User: The target is a response regulator sequence from Imperialibacter: MIQETEDQPYLLLADDSEEDADLTARVLRGGKLIEHVVHFYDGAQLLDYVFSSSFRAHPLLLLLDLDMPKTHGLEVLRKMKGDGDKKHIPVVVMSGCSDEGVIKQTYELGVNGFVRKHTQFEKFKEEILHVGEFWLKTNYYPGFWNSRQV

The starting nanobody is: QVQLQESGGGLVQAGGSLRLSCTTSGRTSRIFEMSWFRQAPGEEREFVGAINLIIGYTYYADSVKGRFTISRDNAKNTFYLQMNSLKTEDTAVYYCAASREGFVRPSAEYYDYWGQGTQVTVSS

Here is the predicted structure of the unmutated complex.
Amino acid sequence: MIQETEDQPYLLLADDSEEDADLTARVLRGGKLIEHVVHFYDGAQLLDYVFSSSFRAHPLLLLLDLDMPKTHGLEVLRKMKGDGDKKHIPVVVMSGCSDEGVIKQTYELGVNGFVRKHTQFEKFKEEILHVGEFWLKTNYYPGFWNSRQV
Amino acid sequence: QVQLQESGGGLVQAGGSLRLSCTTSGRTSRIFEMSWFRQAPGEEREFVGAINLIIGYTYYADSVKGRFTISRDNAKNTFYLQMNSLKTEDTAVYYCAASREGFVRPSAEYYDYWGQGTQVTVSS
């Protein structure tokens, strides 16, 4: 039976690196932080989903890479944080190159965190686990309290 | 461990409609993406459209957008492709595919399980 995953928590991942996305999903599942990861290769598809009438409310977190085809990650961030309903979704940027000007731009747009993508596997894994522990286990999200299991 | 079987192919005149079905069986609880691909004679397998089962998001290749629609019936373990306004260029073997990952990607190598295909022929 193909199961509907309604009401189960999920994470949005926007990253044009298939390798990084696969690793991120495996690390989060292996750490038992979240089962359902939805990965978008490009920011235009992510925005098409998030702003559609079929948007499934309250993803716990968006992990956002800045460099994606069609729609740059800064534009994704701007649209998310500029919308009265979507701005409550936590957005953490993960970037391999940390230009001070870019970091400042993301904070001006209202990013919830900016995290470095490490080239070394163990450091990359460690950073994903740190982000996941806080945002998926520790953080309280609007609406999450009312949908808690008993 | 997951098996996919397509049905509903056939011969149809240009401008007509056809609905393909993909029935799933086996251990399907970890299938998070379902897709349709097609392959014309002498060509590479081409992405048609998919549904992410975690969020219900459908997406399509530009060549079929607006003409083809993906839907599902979870009670019947069945995944559909509704094809409207068919063109001779839509002639191909259509394959159903499934992935254990919830990744929105139009790439064939991403999919773990494949059906055997069903022929669709569009005549002028």
């Amino acid at each position: 039976m193909i199961q509907e995953t309604e009401d189960q928590p999920y994470l949005l991942l926007a990253d044009d690196s298939e390798e990084d996305a696969d690793l991120t999903a495996r690390v989060l599942r292996g750490g038992k932080l979240i089962e359902h990861v939805v990965h978008f290769y490009d920011g235009a598809q992510l925005l098409d989903y998030v702003f559609s009438s079929s948007f499934r409310a309250h993803p716990l977190l968006l992990l956002l890479d800045l460099d994606m085809p069609k729609t740059h990650g800064l534009e994704v961030l701007r649209k998310m944080k500029g919308d009265g309903d979507k701005k409550h979704i936590p957005v953490v940027v993960m970037s391999g190159c940390s230009d001070e000007g870019v970091i400042k731009q993301t904070y001006e747009l209202g990013v919830n965190g900016f995290v470095r993508k490490h080239t070394q596997f163990e450091k990359f894994k460690e950073e994903i686990l740190h982000v996941g522990e806080f945002w998926l286990k520790t953080n309280y999200y609007p609406g999450f309290w009312n949908s808690r299991q008993v | 461990q997951v098996q996919l079987q397509e049905s509903g192919g056939g011969l149809v005149q240009a401008g007509g409609s056809l609905r393909l079905s993909c029935t799933t069986s086996g251990r399907t609880s970890r299938i998070f993406e379902m897709s349709w691909f097609r392959q014309a004679p002498g060509e590479e397998r081409e992405f048609v459209g998919a549904i992410n089962l975690i969020i219900g998001y459908t997406y399509y290749a530009d060549s079929v957008k607006g003409r083809f629609t993906i839907s599902r019936d979870n009670a019947k373990n069945t995944f559909y492709l509704q094809m409207n306004s068919l063109k001779t260029e839509d002639t191909a073997v259509y394959y159903c595919a499934a992935s254990r990952e919830g990744f929105v990607r139009p790439s064939a190598e991403y999919y773990d399980y494949w059906g055997q295909g069903t022929q669709v022929t569009v005549s002028s």

Where do they meet?

Reply: All structures and binding effects here are computed predictions, with none measured experimentally. Numbering runs sequentially along each chain, without an antibody scheme.

The nanobody's CDR2 covers a hydrophobic patch formed by target Tyr10, Val38, Phe40 and Tyr49. CDR3 pairs with the target strand at His39 and reaches a helix carrying Glu18, Asp22 and Arg29.

User: What does E101D+V104F do?

Reply: This mutant scores below the start. In CDR3, Asp101 keeps the salt bridge to target Arg29, but Phe104 loses valine's backbone hydrogen bond to target His39, which may loosen the strand pairing.

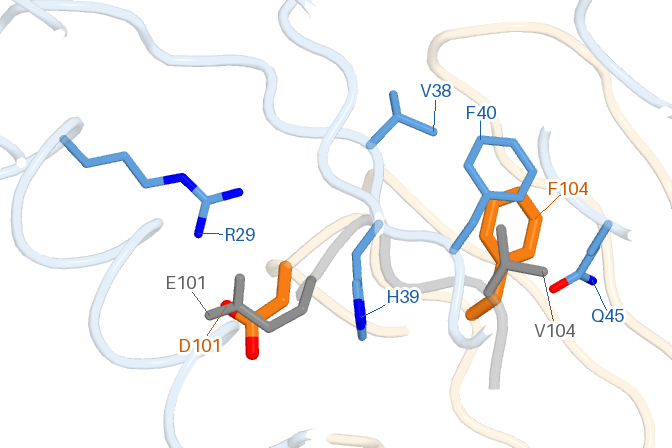
E101D+V104F near target Arg29, His39 and Phe40, with old side chains gray, new ones orange and target residues blue. The close-ups each come from a single predicted structure, whose polar contacts are dashed; the description keeps to bonds found in a majority of the models.

User: And I54L+F103Y?

Reply: Predicted affinity decreases. In CDR2, Leu54 loses isoleucine's contact with target Tyr10 and backbone bonds to Thr5 and Arg56. Binder Tyr103 keeps target His39 but leaves the helix. Either replacement could be responsible.

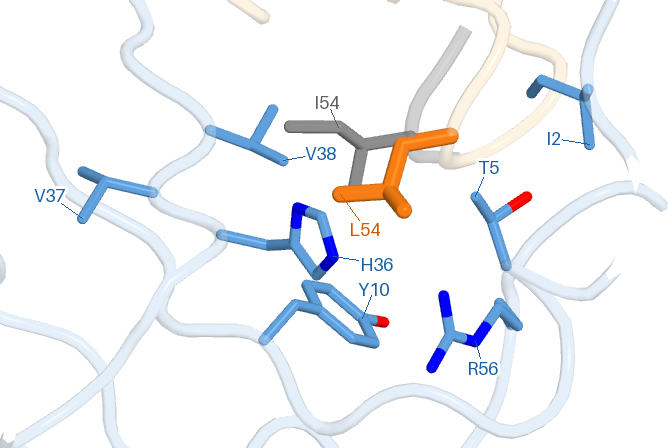
I54L near target Tyr10, His36 and Val38.

User: What about F103Y+V104P?

Reply: It scores far below the start, with no reliable placement to interpret. Proline lacks a backbone NH, so it may disrupt pairing with target His39.

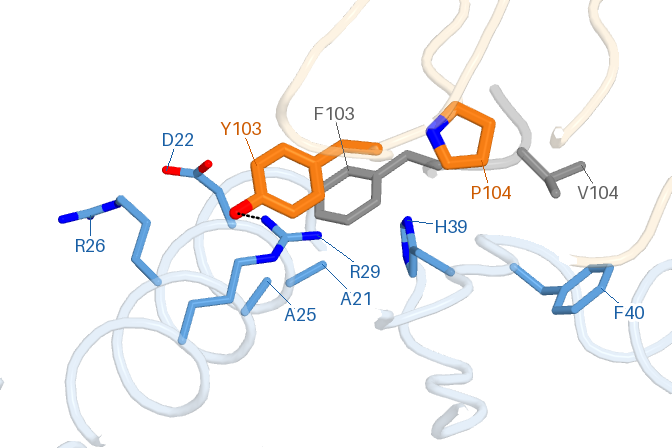
F103Y+V104P near target Asp22, Ala25 and His39.

User: How does Y57H+V104M fare?

Reply: It is expected to hurt. Binder Met104 preserves the strand pairing, but CDR2's His57 retains only target Tyr49, losing tyrosine's Phe40 contact and Asp48 hydrogen bond. The smaller ring may not reach them.

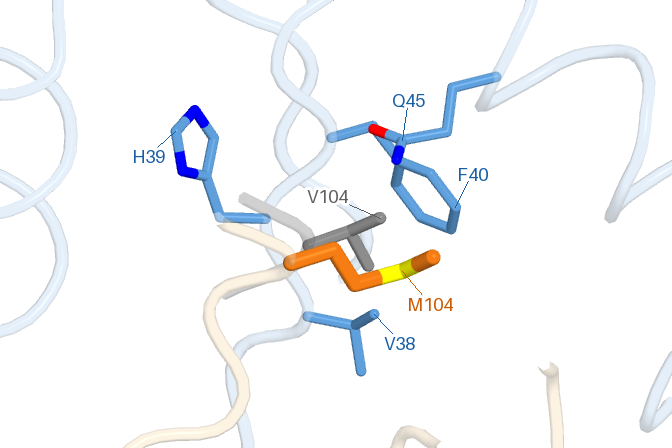
V104M near target Val38, Phe40 and Gln45.

User: And Y57G+R105Y?

Reply: This is a much poorer predicted binder, and its placement is uncertain. Gly57 removes the binder ring lying against target Phe40 and Tyr49, while CDR3's Tyr105 cannot form arginine's salt bridges to target Glu18 and Asp22.

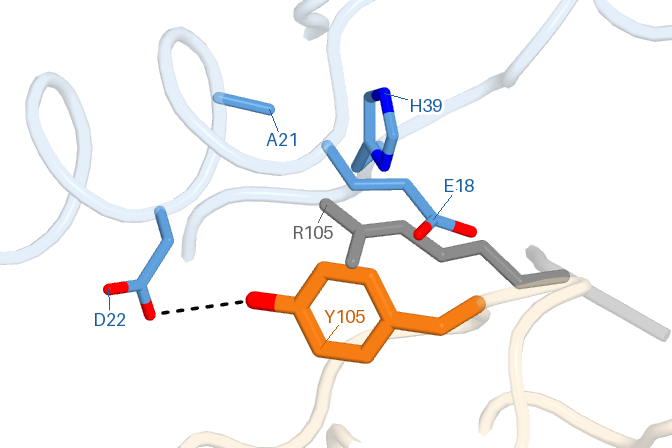
R105Y near target Glu18, Asp22 and His39.

User: What about F103L+R105Y?

Reply: Predicted affinity increases, making this mutant the current lead. Binder Leu103 keeps phenylalanine's contacts with target Ala21, Asp22 and His39, though not Ala25. Binder Tyr105 gives up the salt bridges, still bonds to target Glu18's backbone and adds packing against Tyr41. That aromatic contact may outweigh the lost charge.

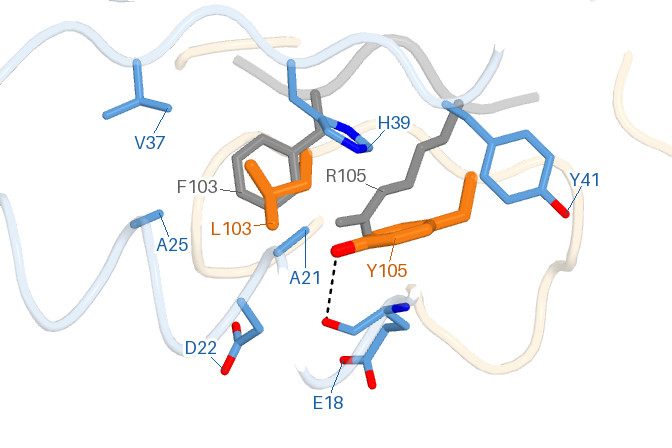
F103L+R105Y near target Glu18, Ala21 and Tyr41.

User: What happens with Y105R?

Reply: It scores far below the current lead. Arginine regains a salt bridge to target Glu18 and still touches Tyr41, but loses the backbone bond and His39 contact as the nanobody shifts. Alongside binder Leu103, the predictions therefore prefer tyrosine, despite the acidic surroundings.

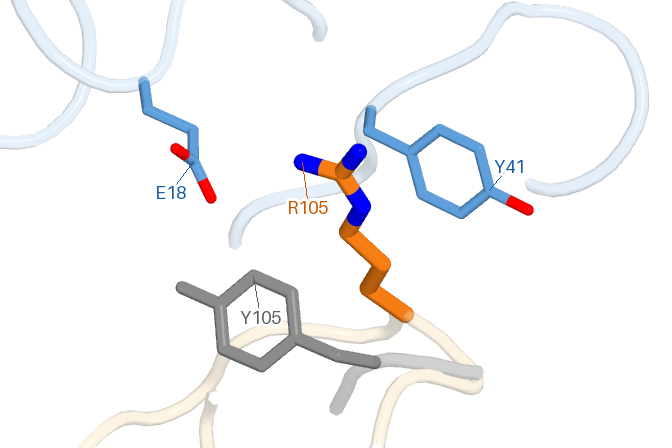
Y105R near target Glu18 and Tyr41, with the old binder overlaid on the new pose.

User: And L103M+V104F?

Reply: Predicted affinity decreases sharply. Binder Met103 loses leucine's contacts with target Ala21 and Asp22, while binder Phe104 presses against target His39, which valine only grazes in the current lead. The nanobody moves, perhaps to accommodate the bulk.

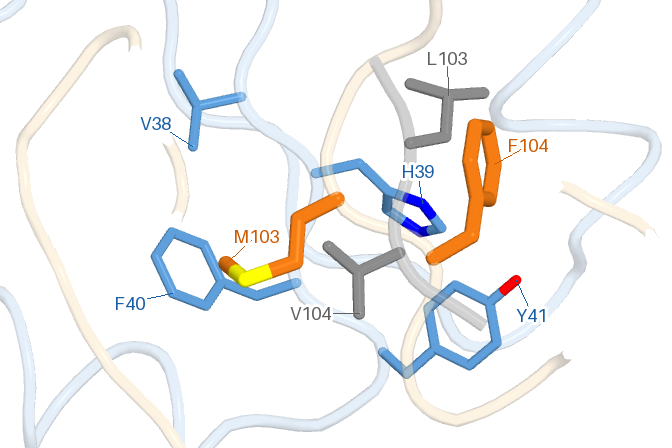
L103M+V104F near target His39 and Tyr41, with the old binder overlaid on the new pose.

User: How about E101N+V104F?

Reply: This is expected to hurt considerably. Neutral Asn101 ends the binder's likely repulsion with target Asp22, but sacrifices the Arg29 salt bridge and Arg26 packing. Binder Phe104 gains contacts with target His39 and Tyr41 in a shifted pose. Lost charge, added bulk or both may be to blame.

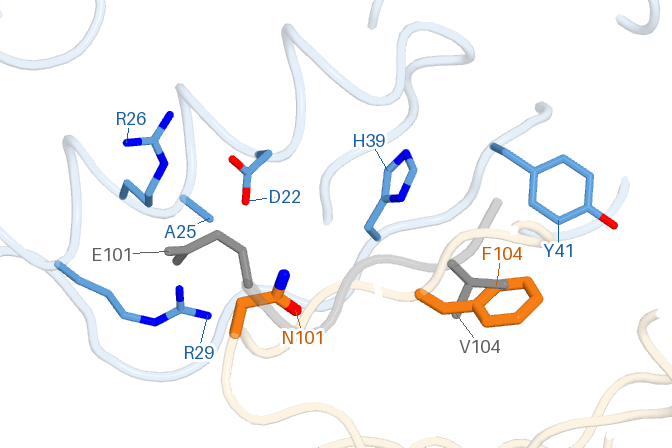
E101N+V104F near target Arg26, Arg29 and Tyr41.

User: What does F32S+Y57K do?

Reply: It scores far below the current lead and yields no dependable pose. Two binder rings disappear, plausibly costing packing: CDR1's Phe32 against target Arg29, Glu35 and His36, and CDR2's Tyr57 against target Phe40, Asp48 and Tyr49.

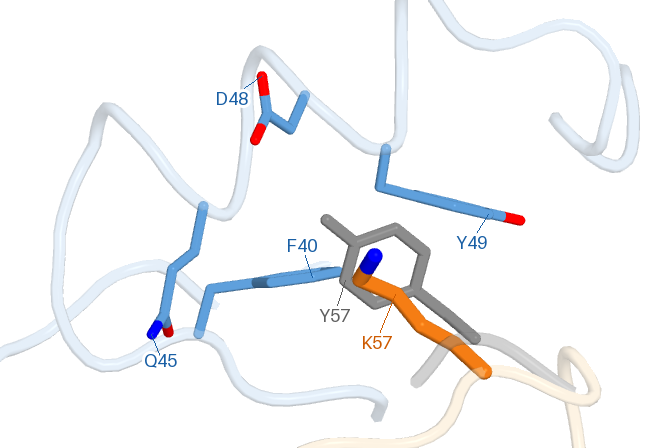
Y57K near target Phe40, Asp48 and Tyr49.

User: And N52I+Y59T?

Reply: The mutant is a much poorer predicted binder. In CDR2, Ile52 still touches target Val38, and Thr59 swaps packing on target Gln45 for a hydrogen bond. These contacts explain little, but the pose shifts, separating binder Ile54 from target Val38 and binder Leu103 from target Asp22.

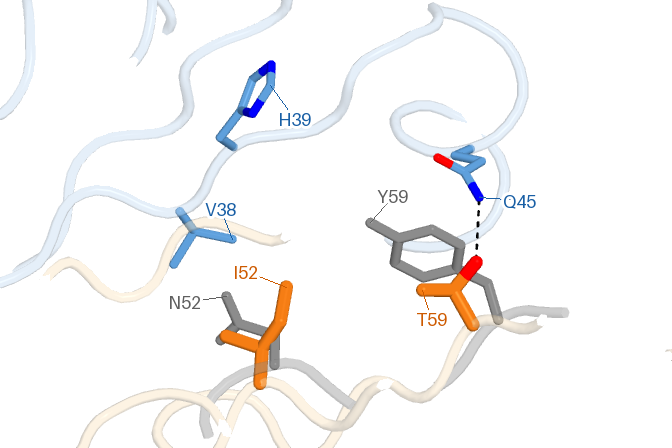
N52I+Y59T near target Val38 and Gln45.

User: What about G56N+P106L?

Reply: It scores above the current lead and takes its place. CDR2's Asn56 has no stable target contact, where glycine brushes target Ile2. CDR3's Leu106 keeps proline's packing on target Tyr41 and adds backbone hydrogen bonds to Glu18 and Tyr41. Removing proline frees a backbone NH, a plausible benefit, though neither replacement is tested alone.

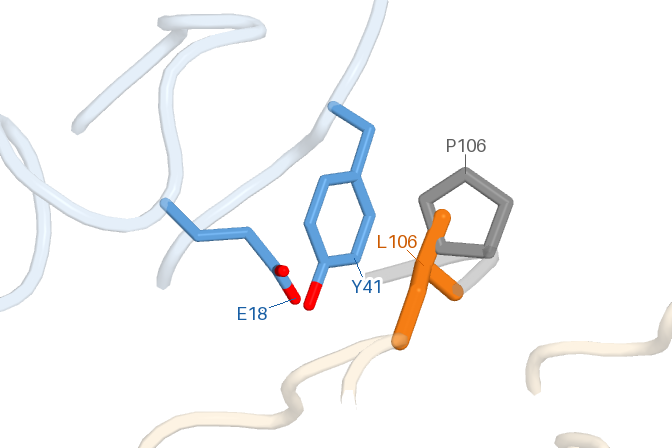
P106L near target Glu18 and Tyr41.

User: How does I54W+Y110N fare?

Reply: Predicted affinity decreases steeply. Binder Trp54 reaches target Gln8 but loses Tyr10 and Val38, and its neighbor Ile55 loses target Tyr10 and Phe40, suggesting tryptophan is too large. CDR3's Asn110 also trades packing on target Glu18 and Asp22 for a hydrogen bond to Glu18.

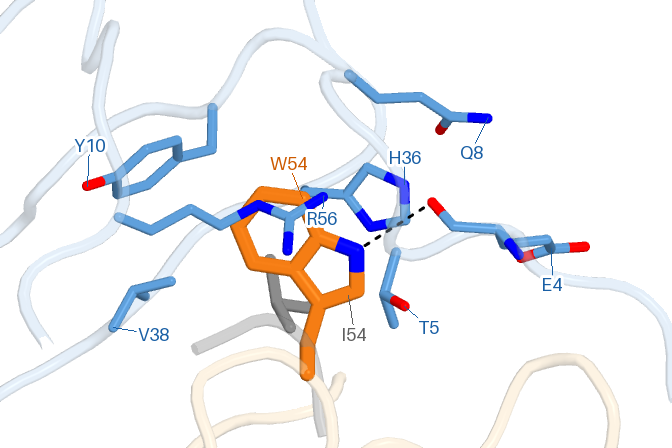
I54W near target Gln8, Tyr10 and Val38.

User: And S29N?

Reply: Predicted affinity is essentially unchanged, so the current lead stays. This CDR1 serine only skims target Gln3, and asparagine finds no lasting partner, consistent with a peripheral position.

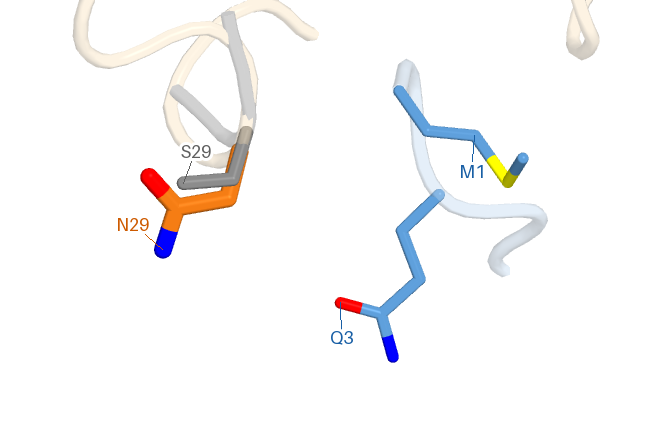
S29N near target Met1 and Gln3.

User: What does L106Y do?

Reply: It is expected to help, and this mutant becomes the current lead. Binder Tyr106 keeps the backbone bonds to target Glu18 and Tyr41 and the Tyr41 packing. It adds a hydrogen bond to target Gln45, which probably explains the gain, since leucine's side chain cannot form one.

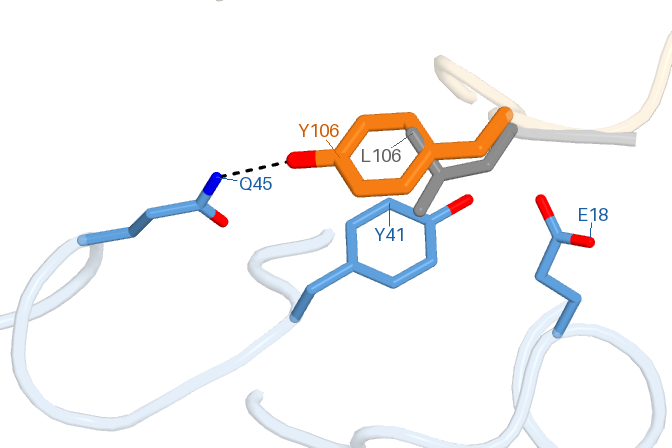
L106Y near target Glu18, Tyr41 and Gln45.

User: And R100E?

Reply: It scores about level with the current lead and is not kept. CDR3's Arg100 hardly meets target Arg29, and glutamate bonds to it through the backbone without a salt bridge, which may be why reversing the charge matters little.

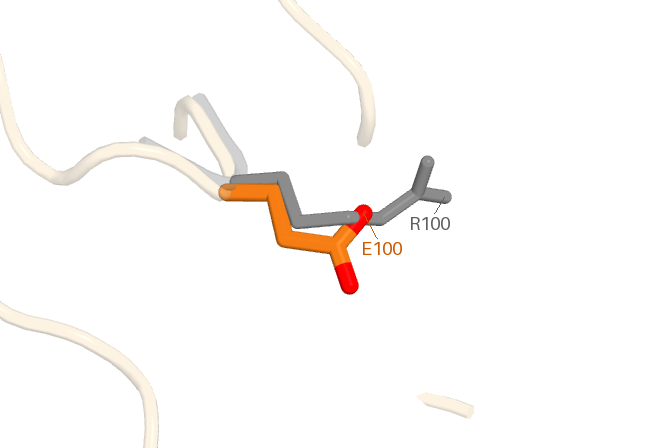
R100E, with no target residue close enough to be drawn.

User: Which design is best overall?

Reply: The one carrying G56N+F103L+R105Y+P106Y, a far better predicted binder than the start, with a confidently modelled interface.

Its sequence is: QVQLQESGGGLVQAGGSLRLSCTTSGRTSRIFEMSWFRQAPGEEREFVGAINLIINYTYYADSVKGRFTISRDNAKNTFYLQMNSLKTEDTAVYYCAASREGLVYYSAEYYDYWGQGTQVTVSS

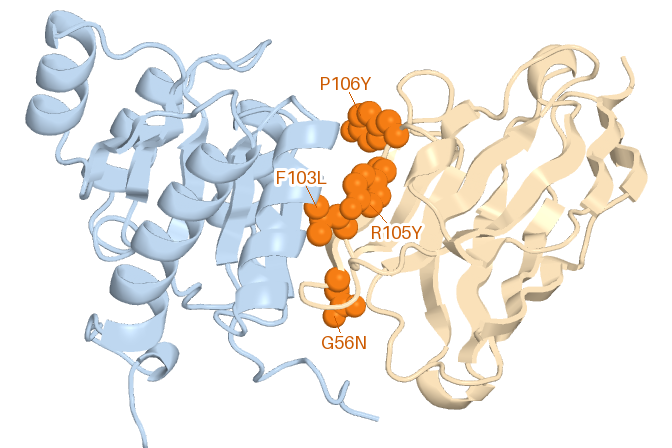
The final complex, with the target pale blue, the binder pale orange and side chains differing from the start as orange spheres.

User: What does this target want from a binder?

Reply: In CDR2, the predictions favor aliphatic Ile54 and Ile55 over target Tyr10 and Val38, plus Tyr57 and Tyr59, which combine packing on target Phe40 with hydrogen bonding.

In CDR3, they favor acidic Glu101 beside target Arg26 and Arg29, and hydrophobic Leu103 between the target's helix and strand. Binder Tyr105, which finally bonds to target Asp22, is preferred over arginine when Leu103 is present. Binder Tyr106 offers backbone bonding and a polar ring reaching target Gln45, while binder Tyr110 covers target Glu18 and Asp22.

The predictions disfavor mutants that replace binder Ile54, Glu101 or Val104, put tyrosine or methionine at 103, or exchange the aromatics at 32, 57, 59 and 110. Those warnings all come from paired replacements, so each position's share remains uncertain.